Scientist: The target is a 4Fe-4S dicluster domain-containing protein from Chloroflexota, or possibly one domain of it: MSAAVVNTRTMNTVDVYKGWCKKCGICIAFCPRKVLSAGEDGFPIASNPEACTSCRWCEYRCPDFAIVVHKDERTEAGADTDNG

The starting binder is a nanobody, numbered sequentially rather than by an antibody scheme: EVQLQASGGGLVQAGGSLRLSCAASGRISSNSVDAWFRQAPGKEREFVTAINTKLGVTSYTDSVKGRFTISRDNAKNTVYLEMNSLKPEDTAVYYCATLDMDYDHPGPFEEAFQYWGQGTQVTVSS

Predicted structure:
Amino acid sequence: MSAAVVNTRTMNTVDVYKGWCKKCGICIAFCPRKVLSAGEDGFPIASNPEACTSCRWCEYRCPDFAIVVHKDERTEAGADTDNG
Amino acid sequence: EVQLQASGGGLVQAGGSLRLSCAASGRISSNSVDAWFRQAPGKEREFVTAINTKLGVTSYTDSVKGRFTISRDNAKNTVYLEMNSLKPEDTAVYYCATLDMDYDHPGPFEEAFQYWGQGTQVTVSS
Repeated sequence: MSAAVVNTRTMNTVDVYKGWCKKCGICIAFCPRKVLSAGEDGFPIASNPEACTSCRWCEYRCPDFAIVVHKDERTEAGADTDNG
Repeated sequence: EVQLQASGGGLVQAGGSLRLSCAASGRISSNSVDAWFRQAPGKEREFVTAINTKLGVTSYTDSVKGRFTISRDNAKNTVYLEMNSLKPEDTAVYYCATLDMDYDHPGPFEEAFQYWGQGTQVTVSS
């Protein structure tokens, strides 16, 4: 059913791997969009994920490789499958 | 309006040290990020280091870790960059910049900085 495909908007996501994270606070301290904050256990959480611009600064600067930014390609253009 | 004045650059031999200063005039929020960027001839400006003044957290690009130290003197409204074990690859104009974390910033990290100094030249000869 080709007509049933619907492009649904989603947000960029930021995943934190607690097993690797040492709570250095870099990702929280330097995000200008304030996407991340410290959770009750001290690990970063994406408390404001709709603000993420997928710049990946937090990912690139994490010394423990504990944070990954996943870009939602629909956020910019609505669809990413028009390469036909 | 905040104005930033970077100073302390100069010519130094490889292995030497320099201390850069970035003095701010005007009010800067206690919740700010102060950073140093550098731009070598023919290259894009790159992040060197930053400090979050409220949290005291620092970050360094890999090529300067263990050699450079950022610090801030809140009473003097001044940020410092201590540069040790300098290499010819560190030759660049060094820019200080400040990001006020109390304001909304729509762009990515480097584009969010509101205030920039004019830069100070660091030249490391072999």

How does it sit?

Colleague: Every structure and outcome here is computed, and none is measured. The binder's Val33, Ala50, Asn52, Val57, Ser59 and Phe109 surround Phe30 on a target helix, while its framework Phe47 lies against the target's Trp57 and Arg61. CDR3 covers the target loop from Pro32 to Lys34.

Scientist: The first candidate has glycine in place of both Pro106 and Pro108 in CDR3. Pro106 grazes the target's Arg33 and Thr53, and Pro108 rests on its Cys55. Would that help or hurt?

Colleague: Help, by prediction, so this becomes the reference. Gly106 brushes Arg33, and Gly108 brushes Pro32, Thr53 and Cys55. The binder's Tyr60 gains a backbone hydrogen bond to the target's Arg61, while its His105 loses one to Arg33. Removing two rigid prolines may let the loop settle better, though their contributions can't be separated.

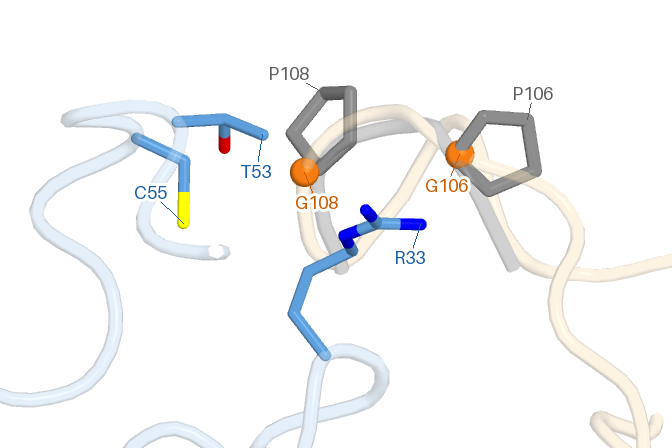
Glycines (new, orange) replace Pro106 and Pro108 (old, gray) beside the target's Arg33, Thr53 and Cys55 (blue). Dashes in these pictures mark polar contacts in a single prediction; the text counts only contacts that most of the models share.

Scientist: Suppose someone swaps in tyrosine for the binder's Asn31, which has no steady contact, and histidine for Gly107, which skims the target's Pro32, Arg33 and Thr53. Is that an upgrade?

Colleague: No, a predicted downgrade. Tyr31 only grazes the target's Lys34. His107 makes a backbone hydrogen bond to Thr53, but the binder's Ser59 loses contact with the target's Trp57. Either mutation could be responsible.

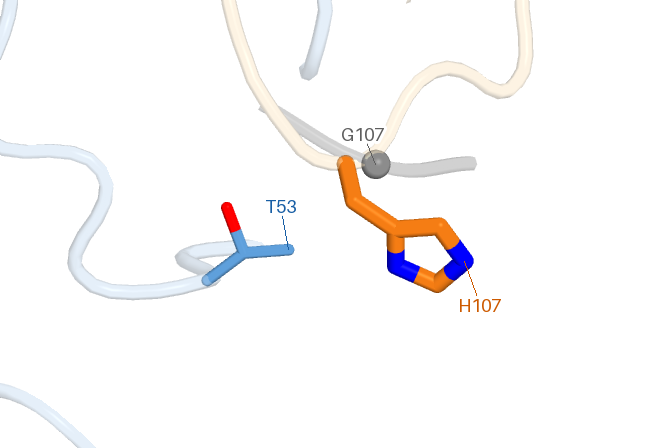
Histidine in place of Gly107, with the target's Thr53.

Scientist: In CDR2, Val57 sits against the target's Ile26, Ala29 and Phe30. Sort leucine in its place into a bin: stronger binder, weaker binder or no change.

Colleague: Stronger binder, as modelled, and the new reference. Leu57 lies against the target's Gly25 instead, and the binder's Leu55 eases off Ala29. The longer side chain may suit the space a glycine leaves open, but the contacts alone don't explain the gain.

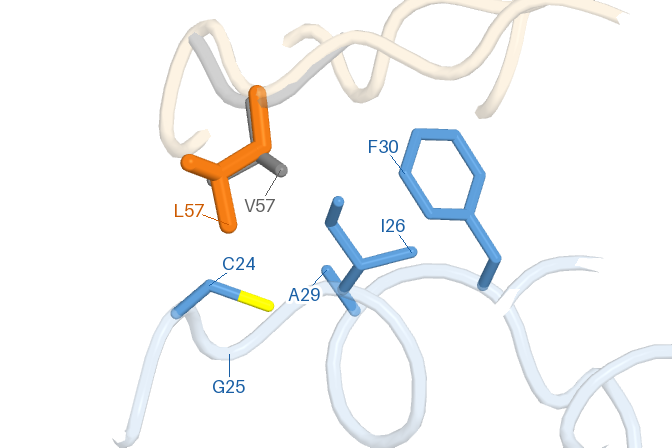
Leucine in place of Val57, with the target's Cys24, Gly25, Ile26, Ala29 and Phe30.

Scientist: The binder's Phe109 rests on the target's Phe30 and Trp57. Say whether leucine in its place raises binding.

Colleague: It doesn't; it lowers predicted binding sharply, and no reliable pose emerges. Leucine keeps the hydrophobicity but probably can't replace a flat ring against two aromatic neighbors.

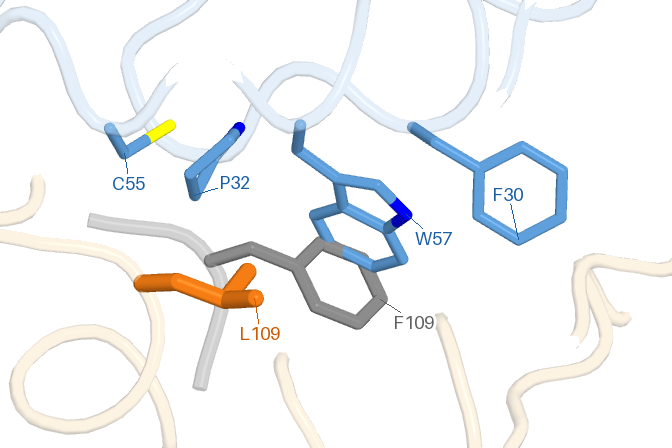
Leucine in place of Phe109, with the target's Phe30, Pro32, Cys55 and Trp57.

Scientist: The binder's Asn52 hydrogen-bonds to the backbone of the target's Ala29 and touches Ala29 and Phe30, while Gly108 makes only glancing contacts. Explain what isoleucine at 52 with leucine at 108 does.

Colleague: It severely impairs predicted binding, leaving the placement uncertain. Isoleucine's side chain can't make that hydrogen bond, and leucine may crowd the loop, so there are two suspects.

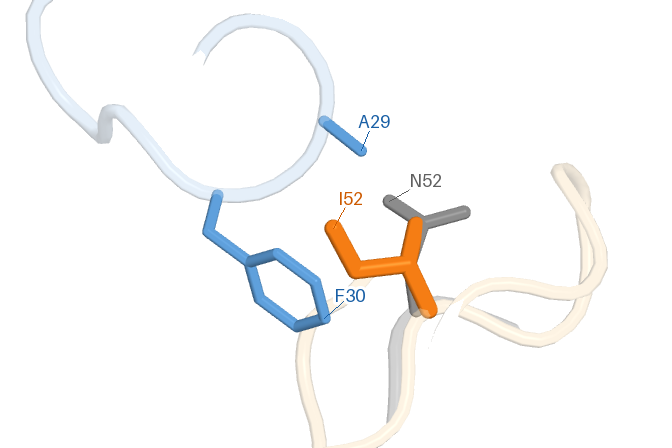
Isoleucine in place of Asn52, laid onto the earlier pose, with the target's Ala29 and Phe30.

Scientist: The binder's Met101 makes a backbone hydrogen bond to the target's Lys34. Does tryptophan there, with isoleucine in place of Phe109 against Phe30 and Trp57, leave affinity intact?

Colleague: No, predicted affinity drops steeply, with no trustworthy pose. Losing the ring at 109 might be enough, so this says little about tryptophan.

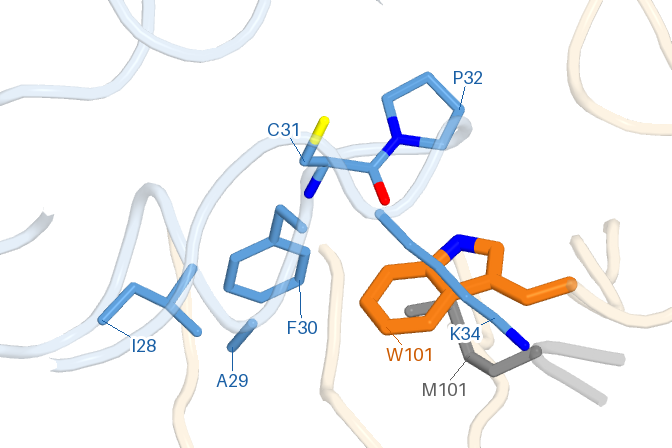
Tryptophan in place of Met101, with the target's Ile28, Ala29, Phe30, Cys31, Pro32 and Lys34.

Scientist: The binder's Gly106 brushes the target's Arg33, and Gly108 its Pro32, Thr53 and Cys55. Would threonine at 106 and alanine at 108 help or hurt?

Colleague: Hurt, in the prediction. Thr106 still just reaches Arg33, and Ala108 grazes Thr53 and Cys55, although the binder's His105 regains its backbone bond to Arg33. The added side chains may cost flexibility while offering little contact.

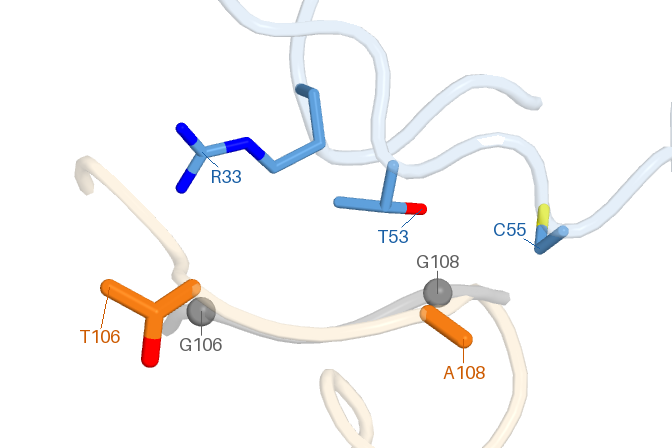
Threonine and alanine in place of Gly106 and Gly108, with the target's Arg33, Thr53 and Cys55.

Scientist: Take valine in place of Leu57, which lies on the target's Gly25, and asparagine in place of Ser59, which touches the target's Trp57. An upgrade?

Colleague: No, a computed downgrade. The old contacts of the binder's Val57 and Leu55 return. Asn59 touches the target's Ile26, Phe30, Trp57 and Arg61, and hydrogen-bonds to Arg61. Those extra contacts apparently don't compensate for giving up leucine, though asparagine's own effect is unknown.

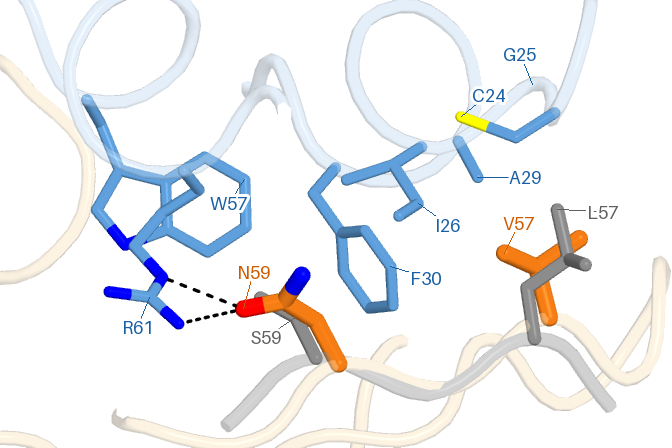
Valine and asparagine in place of Leu57 and Ser59, with the target's Cys24, Gly25, Ile26, Ala29, Phe30, Trp57 and Arg61.

Scientist: Which bin for tryptophan in place of both Gly108, lightly touching the target around Cys55, and Phe109, against its Phe30 and Trp57?

Colleague: A much weaker binder, as modelled. Trp108 rests on Cys55, while Trp109 hydrogen-bonds to Phe30's backbone and lies against Pro32 and Trp57. The binder's Ser59 gains contact with Phe30 and His105 bonds to Arg33, but Tyr60 loses its bond to Arg61. Two bulky rings may push the binder out of its seat.

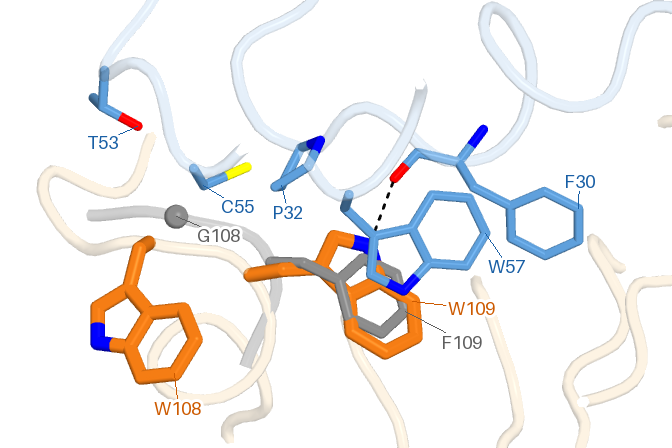
Tryptophans in place of Gly108 and Phe109, with the target's Phe30, Pro32, Thr53, Cys55 and Trp57.

Scientist: Say whether binding rises with threonine in place of Met101, whose backbone bonds to the target's Lys34, and tyrosine in place of Gly106, beside its Arg33.

Colleague: It doesn't; predicted binding falls a long way. Thr101 merely grazes Lys34, and Tyr106 grazes Arg33. The binder's His105 bonds to Arg33 again, but Asp104 loses the salt bridge it makes with Arg33 in the reference, and Tyr60 loses its bond to Arg61. Either mutation may be shifting the loop.

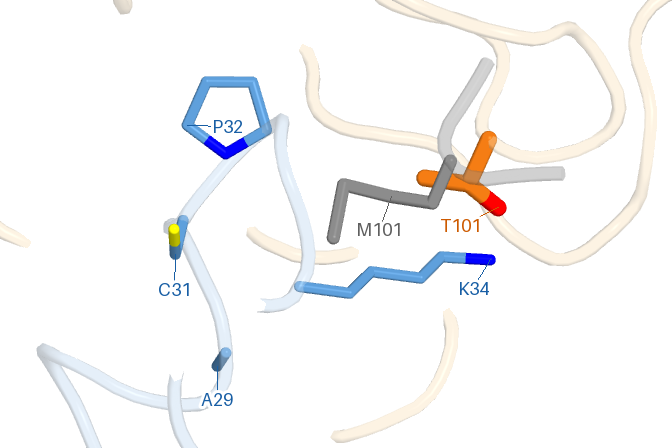
Threonine in place of Met101, with the target's Ala29, Cys31, Pro32 and Lys34.

Scientist: Explain the effect of aspartate in place of Leu57, on the target's Gly25, together with valine in place of Gly106, near its Arg33.

Colleague: It badly impairs computed binding, and the pose is unresolved. A charge beside a hydrophobic patch is plausibly costly, though valine could also stiffen CDR3.

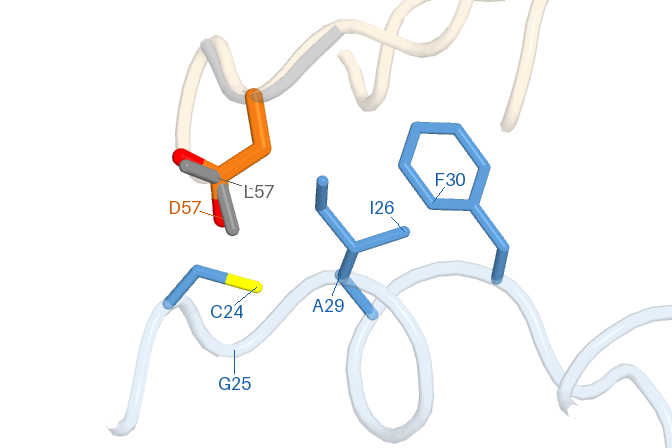
Aspartate in place of Leu57, laid onto the earlier pose, with the target's Cys24, Gly25, Ile26, Ala29 and Phe30.

Scientist: Is affinity intact with valine replacing Leu57 by the target's Gly25, and aspartate replacing Tyr103, which has no steady contact in the reference?

Colleague: No, predicted affinity drops. Asp103 finds no lasting partner either. Val57 returns to the target's Ile26, Ala29 and Phe30, while the binder's Leu55 touches Ala29, Ser59 touches Phe30 and His105 bonds to Arg33. Losing leucine could account for the drop.

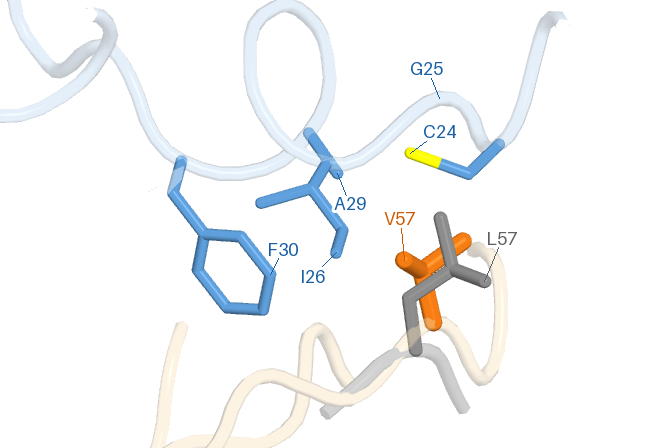
Valine in place of Leu57, with the target's Cys24, Gly25, Ile26, Ala29 and Phe30.

Scientist: Would it help or hurt to have leucine in place of Asn52, which bonds to the target's Ala29, and methionine in place of Leu57, on its Gly25?

Colleague: Hurt, and heavily, by prediction, with no dependable pose. Both candidates lacking Asn52 fare this way, suggesting its hydrogen bond matters, but each carries a second mutation.

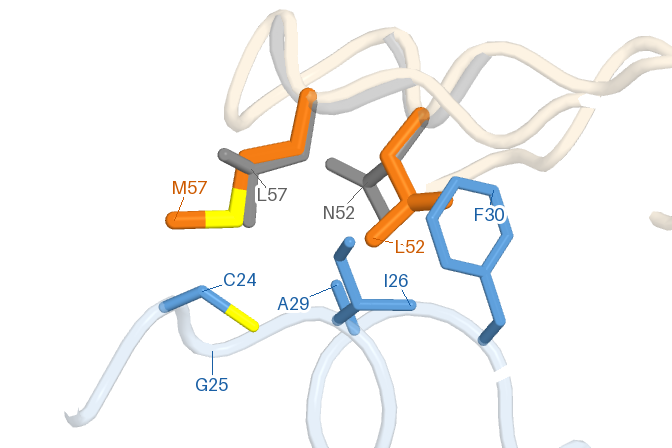
Leucine and methionine in place of Asn52 and Leu57, laid onto the earlier pose, with the target's Cys24, Gly25, Ile26, Ala29 and Phe30.

Scientist: Suppose phenylalanine replaces Leu57 on the target's Gly25, and tyrosine replaces Phe109 against its Phe30 and Trp57. Is that an upgrade?

Colleague: No, a large predicted downgrade, and the binder can't be placed with confidence. The ring at 57 may be too bulky, or tyrosine's hydroxyl may fit poorly in a nonpolar site.

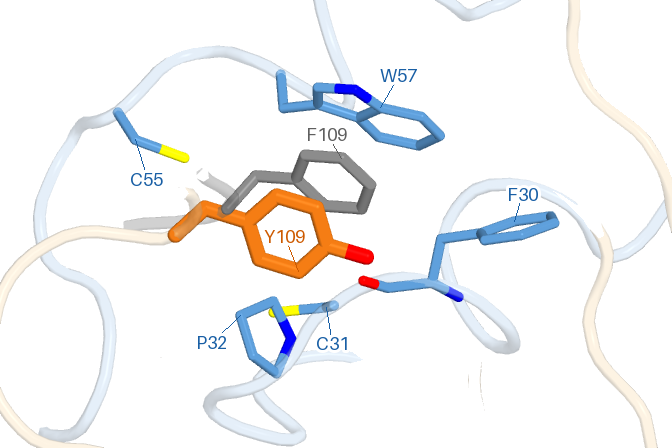
Tyrosine in place of Phe109, laid onto the earlier pose, with the target's Phe30, Cys31, Pro32, Cys55 and Trp57.

Scientist: Which bin for alanine alone in place of Leu57, the residue on the target's Gly25?

Colleague: Weaker binder, as computed. Ala57 touches the target's Phe30, and the binder's Leu55 returns to Ala29. Like valine, alanine seems too short to settle on Gly25.

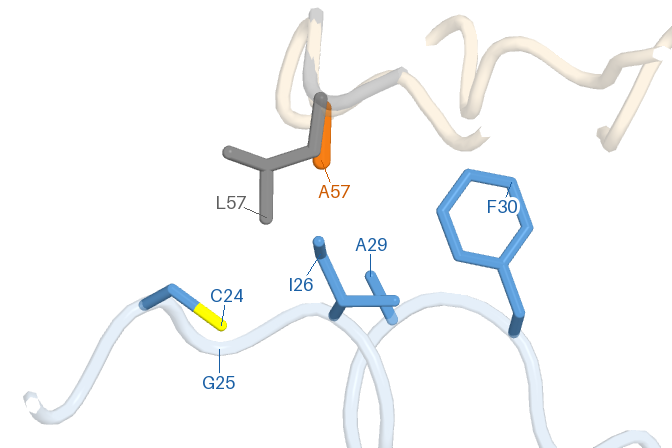
Alanine in place of Leu57, with the target's Cys24, Gly25, Ile26, Ala29 and Phe30.

Scientist: Say whether isoleucine alone in place of Phe109, against the target's Phe30 and Trp57, raises binding.

Colleague: It doesn't; it greatly lowers predicted binding, and no convincing pose appears. That matches leucine, strengthening the inference that the ring matters, and it could explain the earlier result with Trp101.

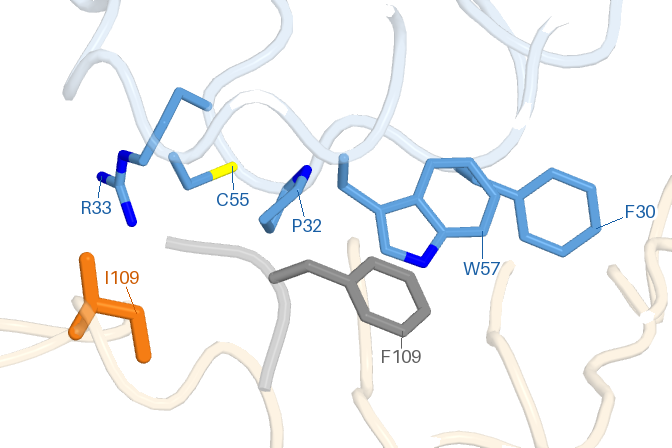
Isoleucine in place of Phe109, laid onto the earlier pose, with the target's Phe30, Pro32, Arg33, Cys55 and Trp57.

Scientist: The binder's Ala50 touches the target's Phe30, and its Leu55 just reaches Ala29. Explain what aspartate at 50 with isoleucine at 55 does.

Colleague: It strongly impairs modelled binding, leaving the pose in doubt. Burying a carboxylate against Phe30 is the likelier cause, though neither mutation appears alone.

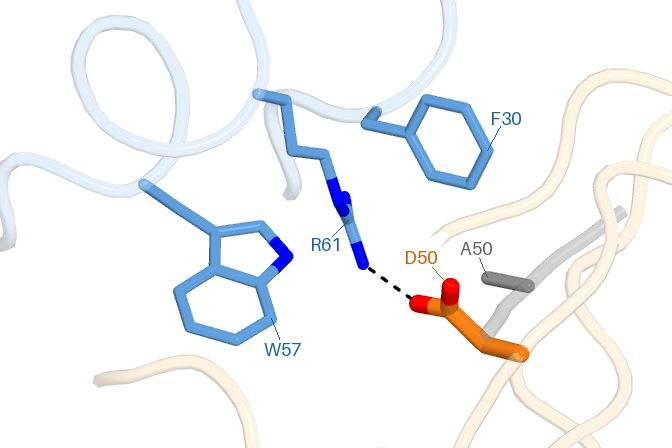
Aspartate in place of Ala50, with the target's Phe30, Trp57 and Arg61.

Scientist: Does phenylalanine alone in place of Leu57, on the target's Gly25, leave affinity intact?

Colleague: No, predicted affinity drops sharply. Phe57 lies against the target's Gly25, Ala29 and Phe30, so reaching Gly25 isn't sufficient, and the rigid ring may fit awkwardly. This could also explain the result with Tyr109, leaving tyrosine's own effect open.

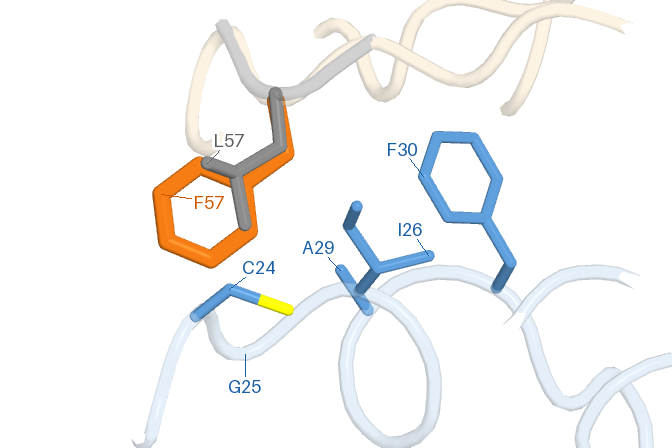
Phenylalanine in place of Leu57, with the target's Cys24, Gly25, Ile26, Ala29 and Phe30.

Scientist: Which design comes out best overall?

Colleague: The one with glycine in place of Pro106 and Pro108 and leucine in place of Val57. It is predicted to bind far better than the start, with moderate confidence in the interface: EVQLQASGGGLVQAGGSLRLSCAASGRISSNSVDAWFRQAPGKEREFVTAINTKLGLTSYTDSVKGRFTISRDNAKNTVYLEMNSLKPEDTAVYYCATLDMDYDHGGGFEEAFQYWGQGTQVTVSS

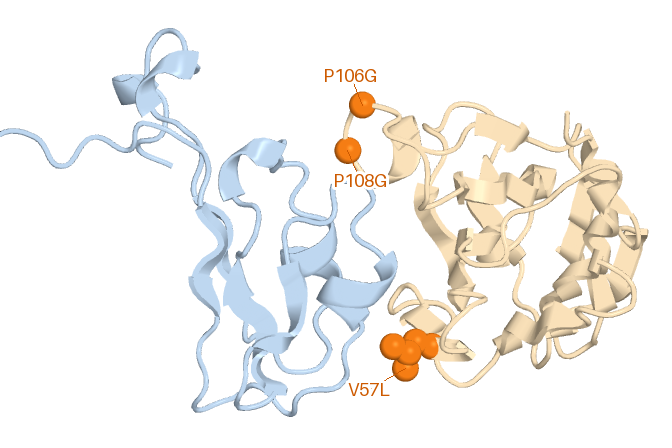
The final complex, with the target pale blue, the binder pale orange and side chains that differ from the start as orange spheres.

Scientist: So what does this target want from a binder?

Colleague: The predictions favor a close, largely nonpolar fit around the target's Phe30. The clearest preferences are phenylalanine at binder position 109, against the target's Phe30 and Trp57, and leucine at 57, over its Gly25. With less certainty, they favor a small, uncharged residue at 50, asparagine at 52 to bond with Ala29's backbone, and glycines at 106 and 108.

Around that core, the binder's Val33 touches Phe30, Leu99 and Ala112 cover Pro32, and Phe47 and Ser59 meet Trp57. Polar links join the binder's Tyr60 to Arg61, Met101 to Lys34 and Asp104 to Arg33, though none is tested in isolation.

The predictions argue against leucine or isoleucine at 109 and against shorter side chains or phenylalanine at 57. More tentatively, avoid negative charge at 50 or 57 and bulk at 106 to 108. Judge a mutation by the fit of the whole interface, since several candidates gain contacts yet are predicted to bind worse.